Designing a minibinder against ribonuclease VapC

The starting design is a 91-residue minibinder that lays its first helix across the bacterial ribonuclease VapC, with its second helix adding support along one edge.

Target sequence: MTREIILDTGPLIALLNSRDPHHAWARAQWDAIEPPLLSCEAVLVEACFLARRLTPGGQSRVLDFVRRGALDLSFSLSDEIDAVDRLVSKYRDVPMSLADACLVRMSELHHASPVLTLDRDFTIYRRSRRQRIPLLSPGGDPCQPKRPIGSGSEG

Starting design: NEEEQYVENFMIFMYPLLTTAKKQLKREFKKKQINIEEAKEEKKEFLEFFKEEKEEMVSYSNPKNAEILKEFYESKVKDLKEFVKKLEKEE

A model of the two together, with the target as the first chain:
């Protein structure tokens, strides 16, 4: 029984760029995960924008992931707009991108599904008020040892 | 150089799609959602898609890189054909 995995932009781009320091990790995750991976249109827009620089036709090649059934984009921002807006407002000082807010909402809707991500901000976000979000990331999902209140991100 | 990176990234781009196609074929066949003739047709359709993408990338490529792309394509055609033959034997 294979659990569904929620895909963030970072690992997708790492998968598609041989010079990304996380390329080998991203490929290992892809090989282990049963398709489709769950994602959202906000992530697809980010991935398409970044992929334009990786190879000719990079945007269309990202769209092929949807066309070929590797990605499931059934998440509806319009159906979830109130929950997503509350997340964006709650985390405005991080700040939370629209893609991140959608992924957090997807984690609330798919409780058993971890978020595959390279973004440490997911250690800050909470789902369903106070719950940690299960993550798949390089080096695990540790709590940051010290994060001063109000400090900028260390990316 | 930039063209070599683009060719490498193209090959890297195609690998996840091939992996997805294999996993989908295996799942659908094992669940009896498709028969072997339907699996062979899905294989053919994927290979036509792959050929078109490879030919487009070749059009941007010098002869050395075009040969690399051809070898990559031929290797993965063989790989997918062998994969489907293994599914057929498990029937």
């Amino acid at each position: 029984m294979t659990r569904e995995i929620i895909l963030d932009t970072g690992p997708l781009i790492a998968l598609l760029n041989s010079r990304d320091p996380h390329h080998a990790w991203a490929r290992a995750q892809w090989d282990a995960i049963e398709p489709p991976l769950l994602s959202c249109e906000a992530v697809l827009v980010e991935a398409c924008f970044l992929a334009r620089r990786l190879t000719p036709g990079g945007q269309s090649r990202v769209l092929d992931f949807v066309r070929r059934g590797a990605l499931d984009l059934s998440f509806s921002l319009s159906d979830e707009i109130d929950a997503v807006d509350r997340l964006v407002s709650k985390y405005r000082d991080v700040p939370m991108s629209l893609a991140d807010a959608c992924l957090v909402r997807m984690s609330e809707l798919h409780h058993a599904s971890p978020v595959l991500t390279l973004d440490r901000d997911f250690t800050i976000y909470r789902r369903s008020r106070r719950q940690r979000i299960p993550l798949l990331s390089p080096g695990g999902d540790p709590c940051q040892p010290k994060r001063p209140i109000g400090s900028g991100s260390e990316g | 150089n930039e063209e070599e990176q683009y060719v490498e990234n193209f090959m890297i781009f195609m690998y996840p799609l091939l992996t997805t196609a294999k996993k989908q074929l295996k799942r659908e066949f094992k669940k009896k959602q498709i028969n072997i003739e339907e699996a062979k047709e899905e294989k053919k359709e994927f290979l036509e898609f792959f050929k078109e993408e490879k030919e487009e990338m070749v059009s941007y490529s010098n002869p050395k890189n075009a040969e690399i792309l051809k070898e990559f394509y031929e290797s993965k055609v063989k790989d997918l054909k062998e994969f489907v033959k293994k599914l057929e034997k498990e029937e």

The binder's Phe13, Pro16 and Leu17 cover a largely nonpolar patch around the target's Leu16, Trp30 and Phe65. Polar contacts flank this patch, reaching target Ser18 at one end and Glu34 at the other, while the second helix faces target Pro56, Arg61, Asp64 and Arg68. All structures and binding outcomes here come from a structure prediction model, not from measurement. Each mutant is compared with the incumbent, the best design so far.

1. Q: What does L17K/F49Y do to the starting design?

A: The pair is predicted to be very harmful. The binder's Leu17 originally rests against target Asp64, Phe65 and Arg68, and its Phe49 against Asp64 and Arg68. The mutant cannot be placed reliably, so its contacts are unknown, and this result alone cannot separate the two swaps.

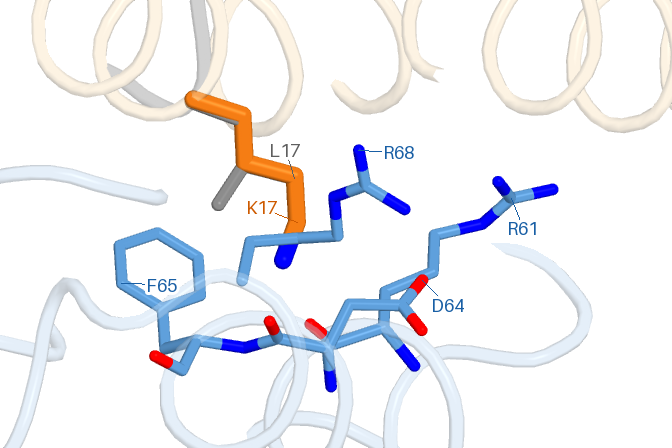
L17K laid onto the earlier pose near target Arg61, Asp64, Phe65 and Arg68, with the old side chain gray, the new one orange and target residues blue. The close-ups each come from a single predicted structure, whose polar contacts are dashed; the description keeps to bonds found in a majority of the models.

2. Q: How does L17K fare alone?

A: It is predicted to bind far more weakly, again without a dependable pose. The lysine is therefore enough to do the damage. Leucine's place beside target Phe65 probably suits a charged group poorly, especially with the positive Arg68 nearby.

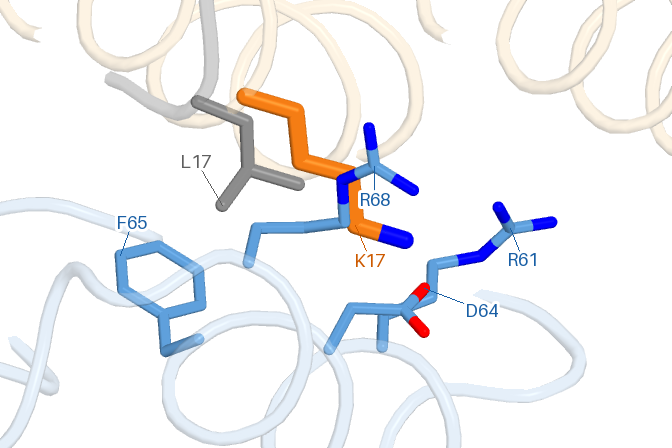
L17K laid onto the earlier pose, with target Arg61, Asp64, Phe65 and Arg68.

3. Q: What happens with N1R/F49I?

A: This mutant underperforms badly in silico. Binder Asn1 only grazes target Arg19, and Arg1 finds no lasting partner. Ile49 keeps phenylalanine's contact with target Arg68 but not with Asp64. Binder Phe46 now touches Arg68, while binder Glu45 loses its salt bridge to it. Disruption around Arg68 is a plausible cause, though neither swap is tested alone.

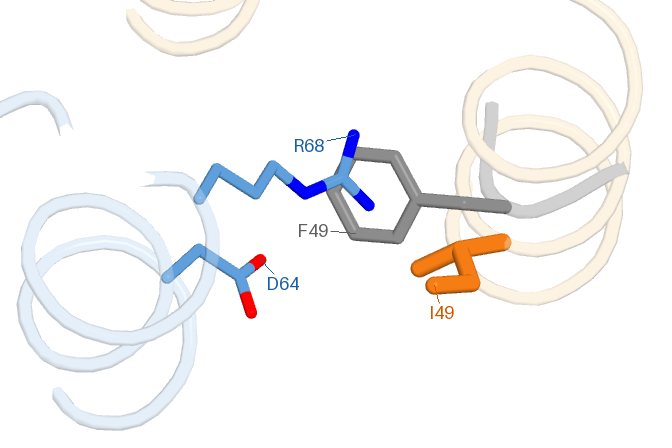
F49I with target Asp64 and Arg68.

4. Q: How does an aromatic ring, L17Y, compare with leucine?

A: The swap is predicted to be harmful. Binder Tyr17 still meets target Asp64 and Phe65 and hydrogen-bonds to the Arg61 backbone, but it leaves Arg68. Binder Pro16 and Gln24 also lose hydrogen bonds, to target Trp30 and Arg68 respectively. Taken with the lysine result, this suggests a site that prefers a compact, nonpolar side chain.

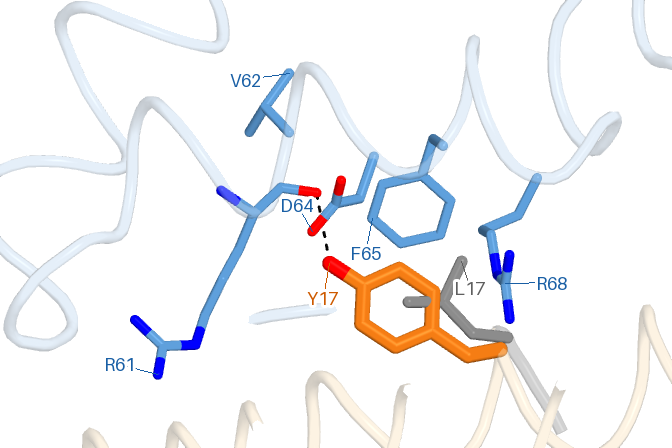
L17Y with target Arg61, Val62, Asp64, Phe65 and Arg68.

5. Q: What is the effect of E8Y?

A: Predicted binding is much weaker. Binder Glu8 lies against target Ser18, and so does the tyrosine, with no other contact changing. Losing a negative charge near target Arg19 might matter, but the contacts themselves do not explain the drop.

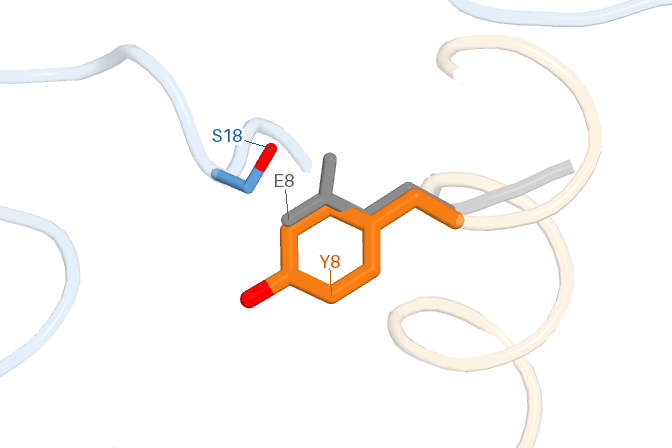
E8Y with target Ser18.

6. Q: What if N9L puts a nonpolar side chain in place of an amide?

A: The mutant underperforms in silico. Binder Asn9 hydrogen-bonds to target Ser18 and the Leu54 backbone, whereas leucine simply leans on Leu54 and Thr55. Nearby, binder Tyr6 loses its backbone hydrogen bond to Thr55. Although similar in size, leucine lacks the polar groups that seem to anchor this turn of the helix.

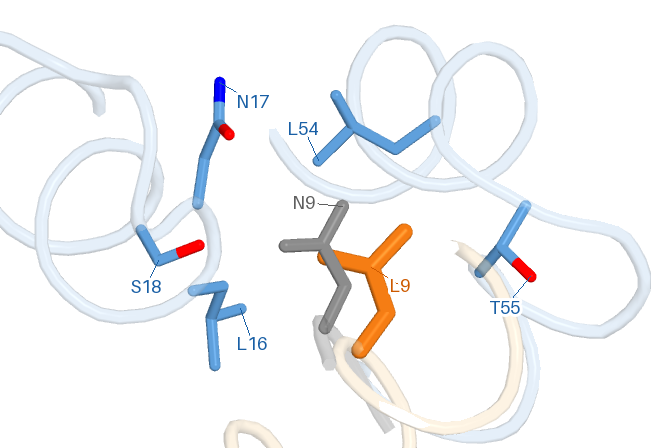
N9L with target Leu16, Asn17, Ser18, Leu54 and Thr55.

7. Q: How does E8P/Y60D turn out?

A: It is predicted to bind far more weakly, and no trustworthy pose emerges. In the incumbent, binder Glu8 touches target Ser18 and binder Tyr60 touches Pro56. Proline could distort the first helix, and aspartate is a poor partner for a nonpolar proline ring, so either swap or both may be responsible.

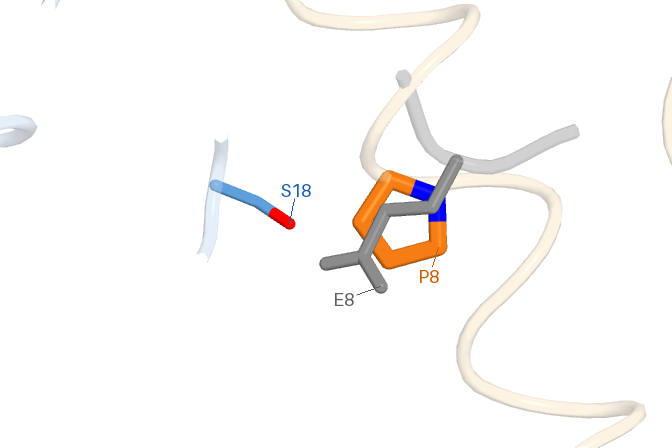
E8P laid onto the earlier pose, with target Ser18.

8. Q: What does F13D do in the middle of the interface?

A: It is predicted to be harmful. Binder Phe13 spans target Leu16, Arg61, Val62 and Phe65. Aspartate stays near Leu16 and forms a salt bridge with Arg61, but no longer reaches Val62 or Phe65. The new charge pair apparently cannot make up for the nonpolar surface left uncovered.

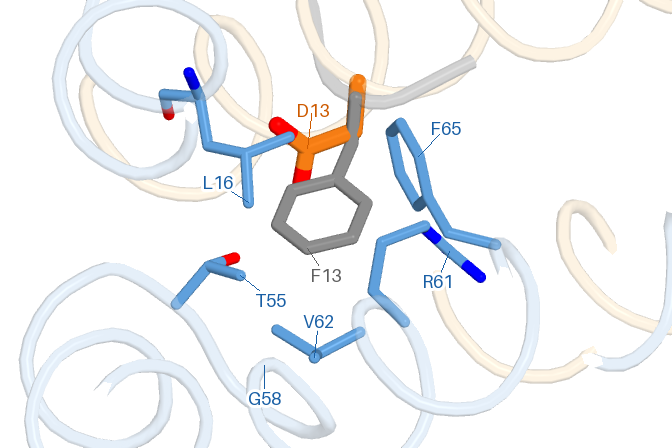
F13D with target Leu16, Arg61, Val62 and Phe65.

9. Q: What comes of Y6E/T19V?

A: The mutant outperforms in silico and becomes the incumbent. Binder Tyr6 lies along target Leu54, Thr55 and Pro56; Glu6 keeps the Pro56 contact and hydrogen-bonds to Thr55. Binder Val19, like threonine, sits against target Trp30, and a methyl in place of a hydroxyl may suit that ring better. Neither swap can claim the gain alone, and it comes even though binder Asn9 loosens its hold and Met57 and Tyr60 slip off target Pro56.

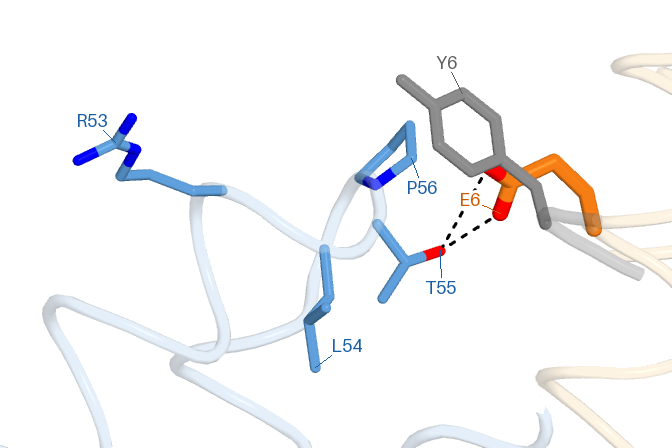
Y6E with target Arg53, Leu54, Thr55 and Pro56.

10. Q: With both swaps carried forward, what does N9G do?

A: Binding is predicted to weaken. Binder Asn9 only brushes target Leu54, Thr55 and Arg61 in this incumbent, and glycine merely brushes Arg61, while binder Glu6 loses its hydrogen bond to Thr55. Glycine's flexibility may unsettle the helix. Like leucine, it also lacks asparagine's ability to make side-chain hydrogen bonds.

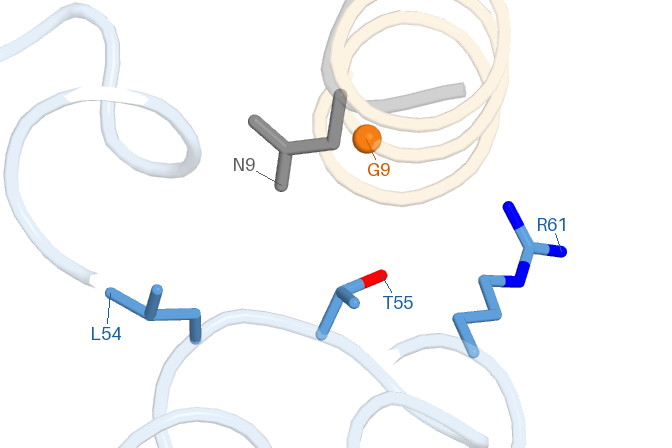
N9G with target Leu54, Thr55 and Arg61.

11. Q: How does the design respond to I12N?

A: The swap is predicted to be helpful and joins the incumbent. Binder Ile12 touches target Leu16, Ser18 and His23, and asparagine keeps Leu16 and His23. Binder Gln5 gains a hydrogen bond to Ser18, and Glu6 settles against target Thr55, now through a backbone hydrogen bond. An unbranched start to the side chain and a polar tip may let the helix seat better on this partly polar rim.

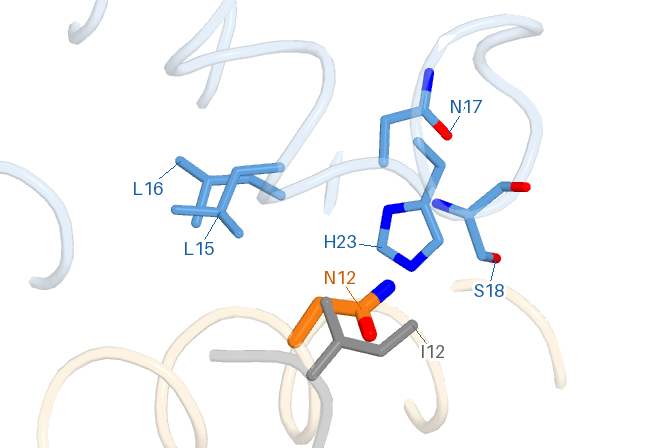
I12N with target Leu16, Asn17, Ser18 and His23.

12. Q: What happens when E6Q removes a charge?

A: The change is predicted to be harmless but no gain, so Glu6 stays. Glutamine makes the same contacts with target Thr55 and Pro56, including the backbone hydrogen bond. The negative charge at binder position 6 appears to matter little.

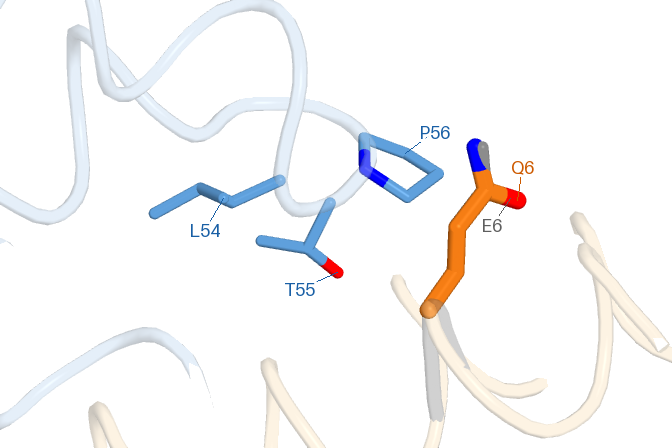
E6Q with target Leu54, Thr55 and Pro56.

13. Q: What does a larger ring, Y15W, bring?

A: Predicted binding is about the same, and the incumbent stands. Binder Tyr15 lies against target Arg27 and Asp31 and hydrogen-bonds to the latter. Tryptophan gives up that bond but extends to target Leu15 and Trp30, so the added surface may roughly offset the loss.

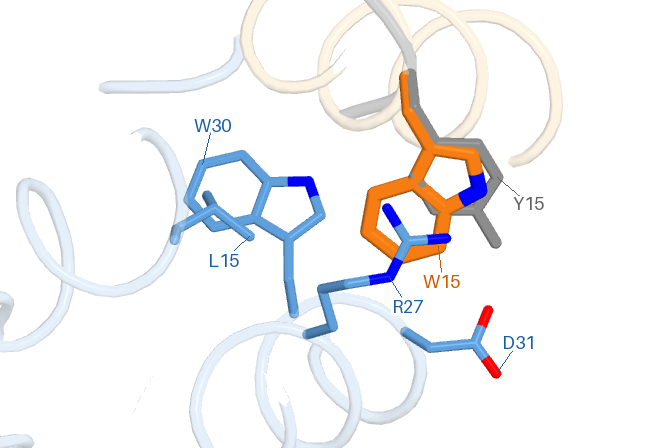
Y15W with target Leu15, Arg27, Trp30 and Asp31.

14. Q: How does F10H compare?

A: It performs on a par in silico and is not kept. Binder Phe10 rests on target Arg61, whereas histidine only skims Thr55, and binder Phe13 loses touch with target Val62. The phenyl ring at position 10 seems to contribute little.

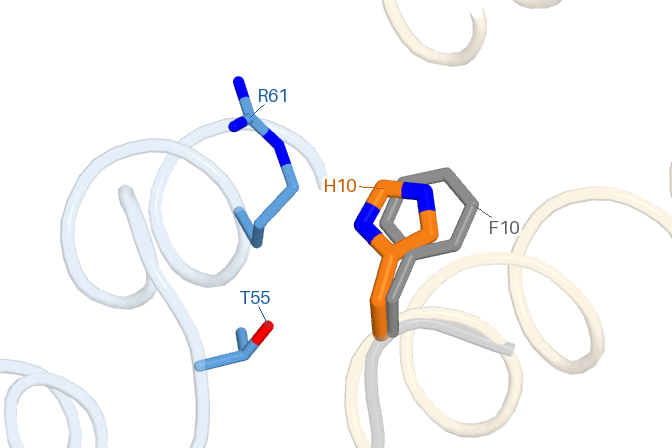
F10H with target Thr55 and Arg61.

15. Q: What follows from Q24F?

A: The swap is predicted to be neutral, so glutamine remains. Binder Gln24 hydrogen-bonds to the backbone of target Arg68, while phenylalanine lies against Pro35 and Gly69 instead. Polar and nonpolar contacts appear to serve about equally at this edge.

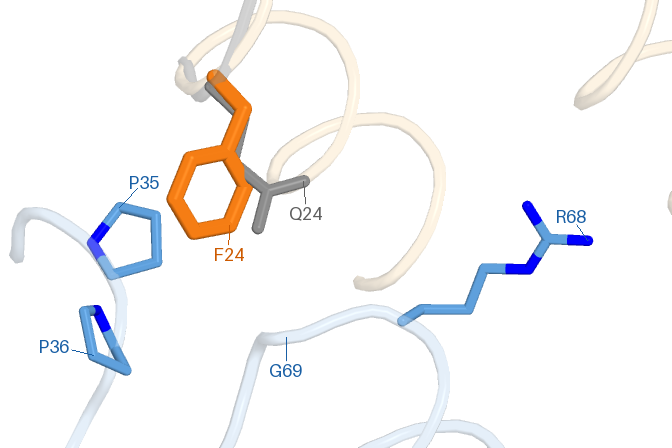
Q24F with target Pro35, Pro36, Arg68 and Gly69.

16. Q: What does reversing a charge with E53R do?

A: The mutant is predicted to bind more tightly and takes over as the incumbent. Binder Glu53 pairs with target Arg61 but sits close to the like-charged Asp64. Arginine instead lies against Asp64 and forms a salt bridge with it, while binder Glu56 picks up Arg61. Giving both target charges a partner probably outweighs placing the new arginine near target Arg61 and Arg67.

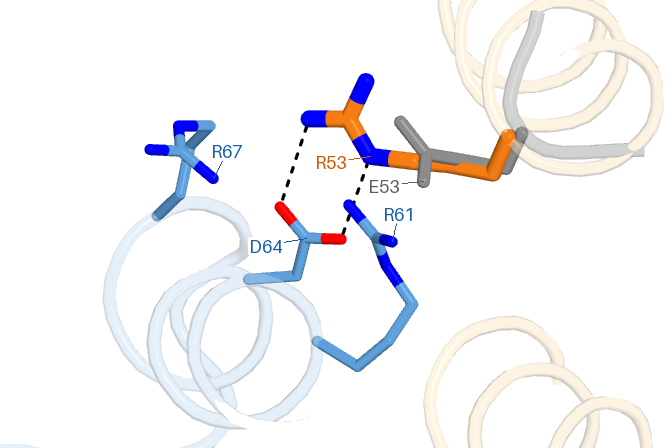
E53R with target Arg61, Asp64 and Arg67.

17. Q: How does Y15W behave with Arg53 in the binder?

A: Once more it makes no real difference in silico, and Tyr15 stays. Tryptophan reaches target Leu15, Arg27 and Trp30, this time leaving Asp31 altogether. The trade of a hydrogen bond for broader contact again seems even.

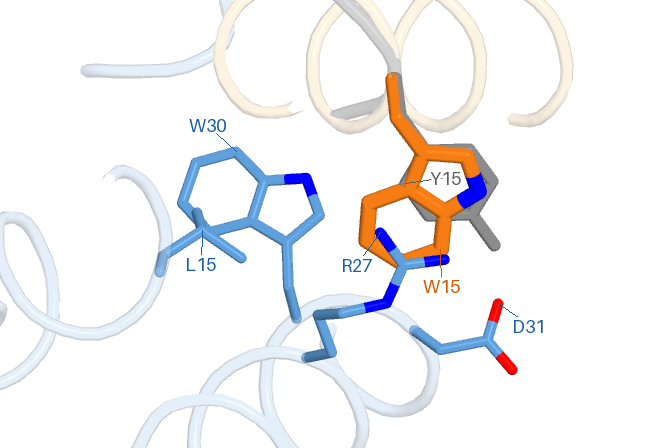
Y15W with target Leu15, Arg27, Trp30 and Asp31.

18. Q: What does M57W do on the second helix?

A: It is predicted to bind more weakly and is set aside. Binder Met57 touches target Pro56, but tryptophan shifts to Thr55 and Arg61. Binder Gln24 gains a hydrogen bond to the target Gly69 backbone, yet Glu6 loses Thr55 and Gln5 loses its bond to target Ser18. The bulky ring may crowd the start of the first helix out of place.

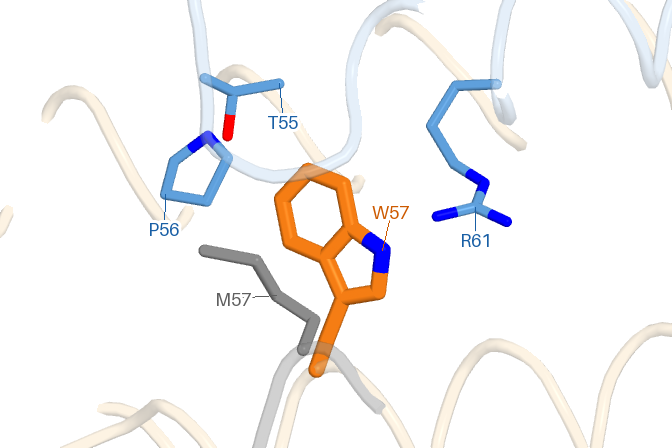
M57W with target Thr55, Pro56 and Arg61.

The best design overall carries Y6E/I12N/T19V/E53R. It far outperforms the starting design in silico, and its interface is predicted with confidence.

Final design: NEEEQEVENFMNFMYPLLVTAKKQLKREFKKKQINIEEAKEEKKEFLEFFKERKEEMVSYSNPKNAEILKEFYESKVKDLKEFVKKLEKEE

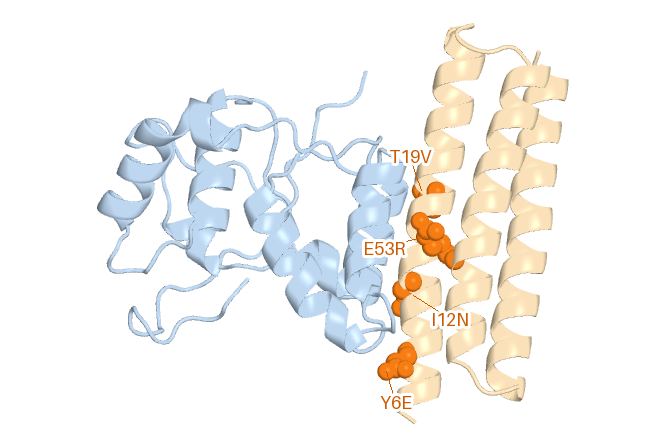
The final complex, with the target pale blue, the binder pale orange and the side chains that differ from the start as orange spheres.

What does this target want from a binder? The predictions favor a nonpolar center, with binder Phe13 against target Leu16 and Val62, and a compact leucine at position 17 against target Phe65. Binder Pro16 and Val19 adjoin target Trp30, although proline is never varied and valine arrives only together with Glu6.

Around that center, the predictions favor polar side chains: the binder's Glu8, Asn9 and Asn12 near target Ser18 and His23. On the second helix they favor binder Arg53 opposite target Asp64, with binder Glu56 meeting Arg61 and Glu45 meeting Arg68. Binder Phe49 is best retained, though it is only ever changed alongside another swap. There is more freedom at binder positions 6 (glutamate or glutamine), 10 (phenylalanine or histidine), 15 (tyrosine or tryptophan) and 24 (glutamine or phenylalanine).

The predictions argue against aspartate at binder position 13, lysine or tyrosine at 17, tyrosine and possibly proline at 8, leucine or glycine at 9, and a side chain as bulky as tryptophan at 57.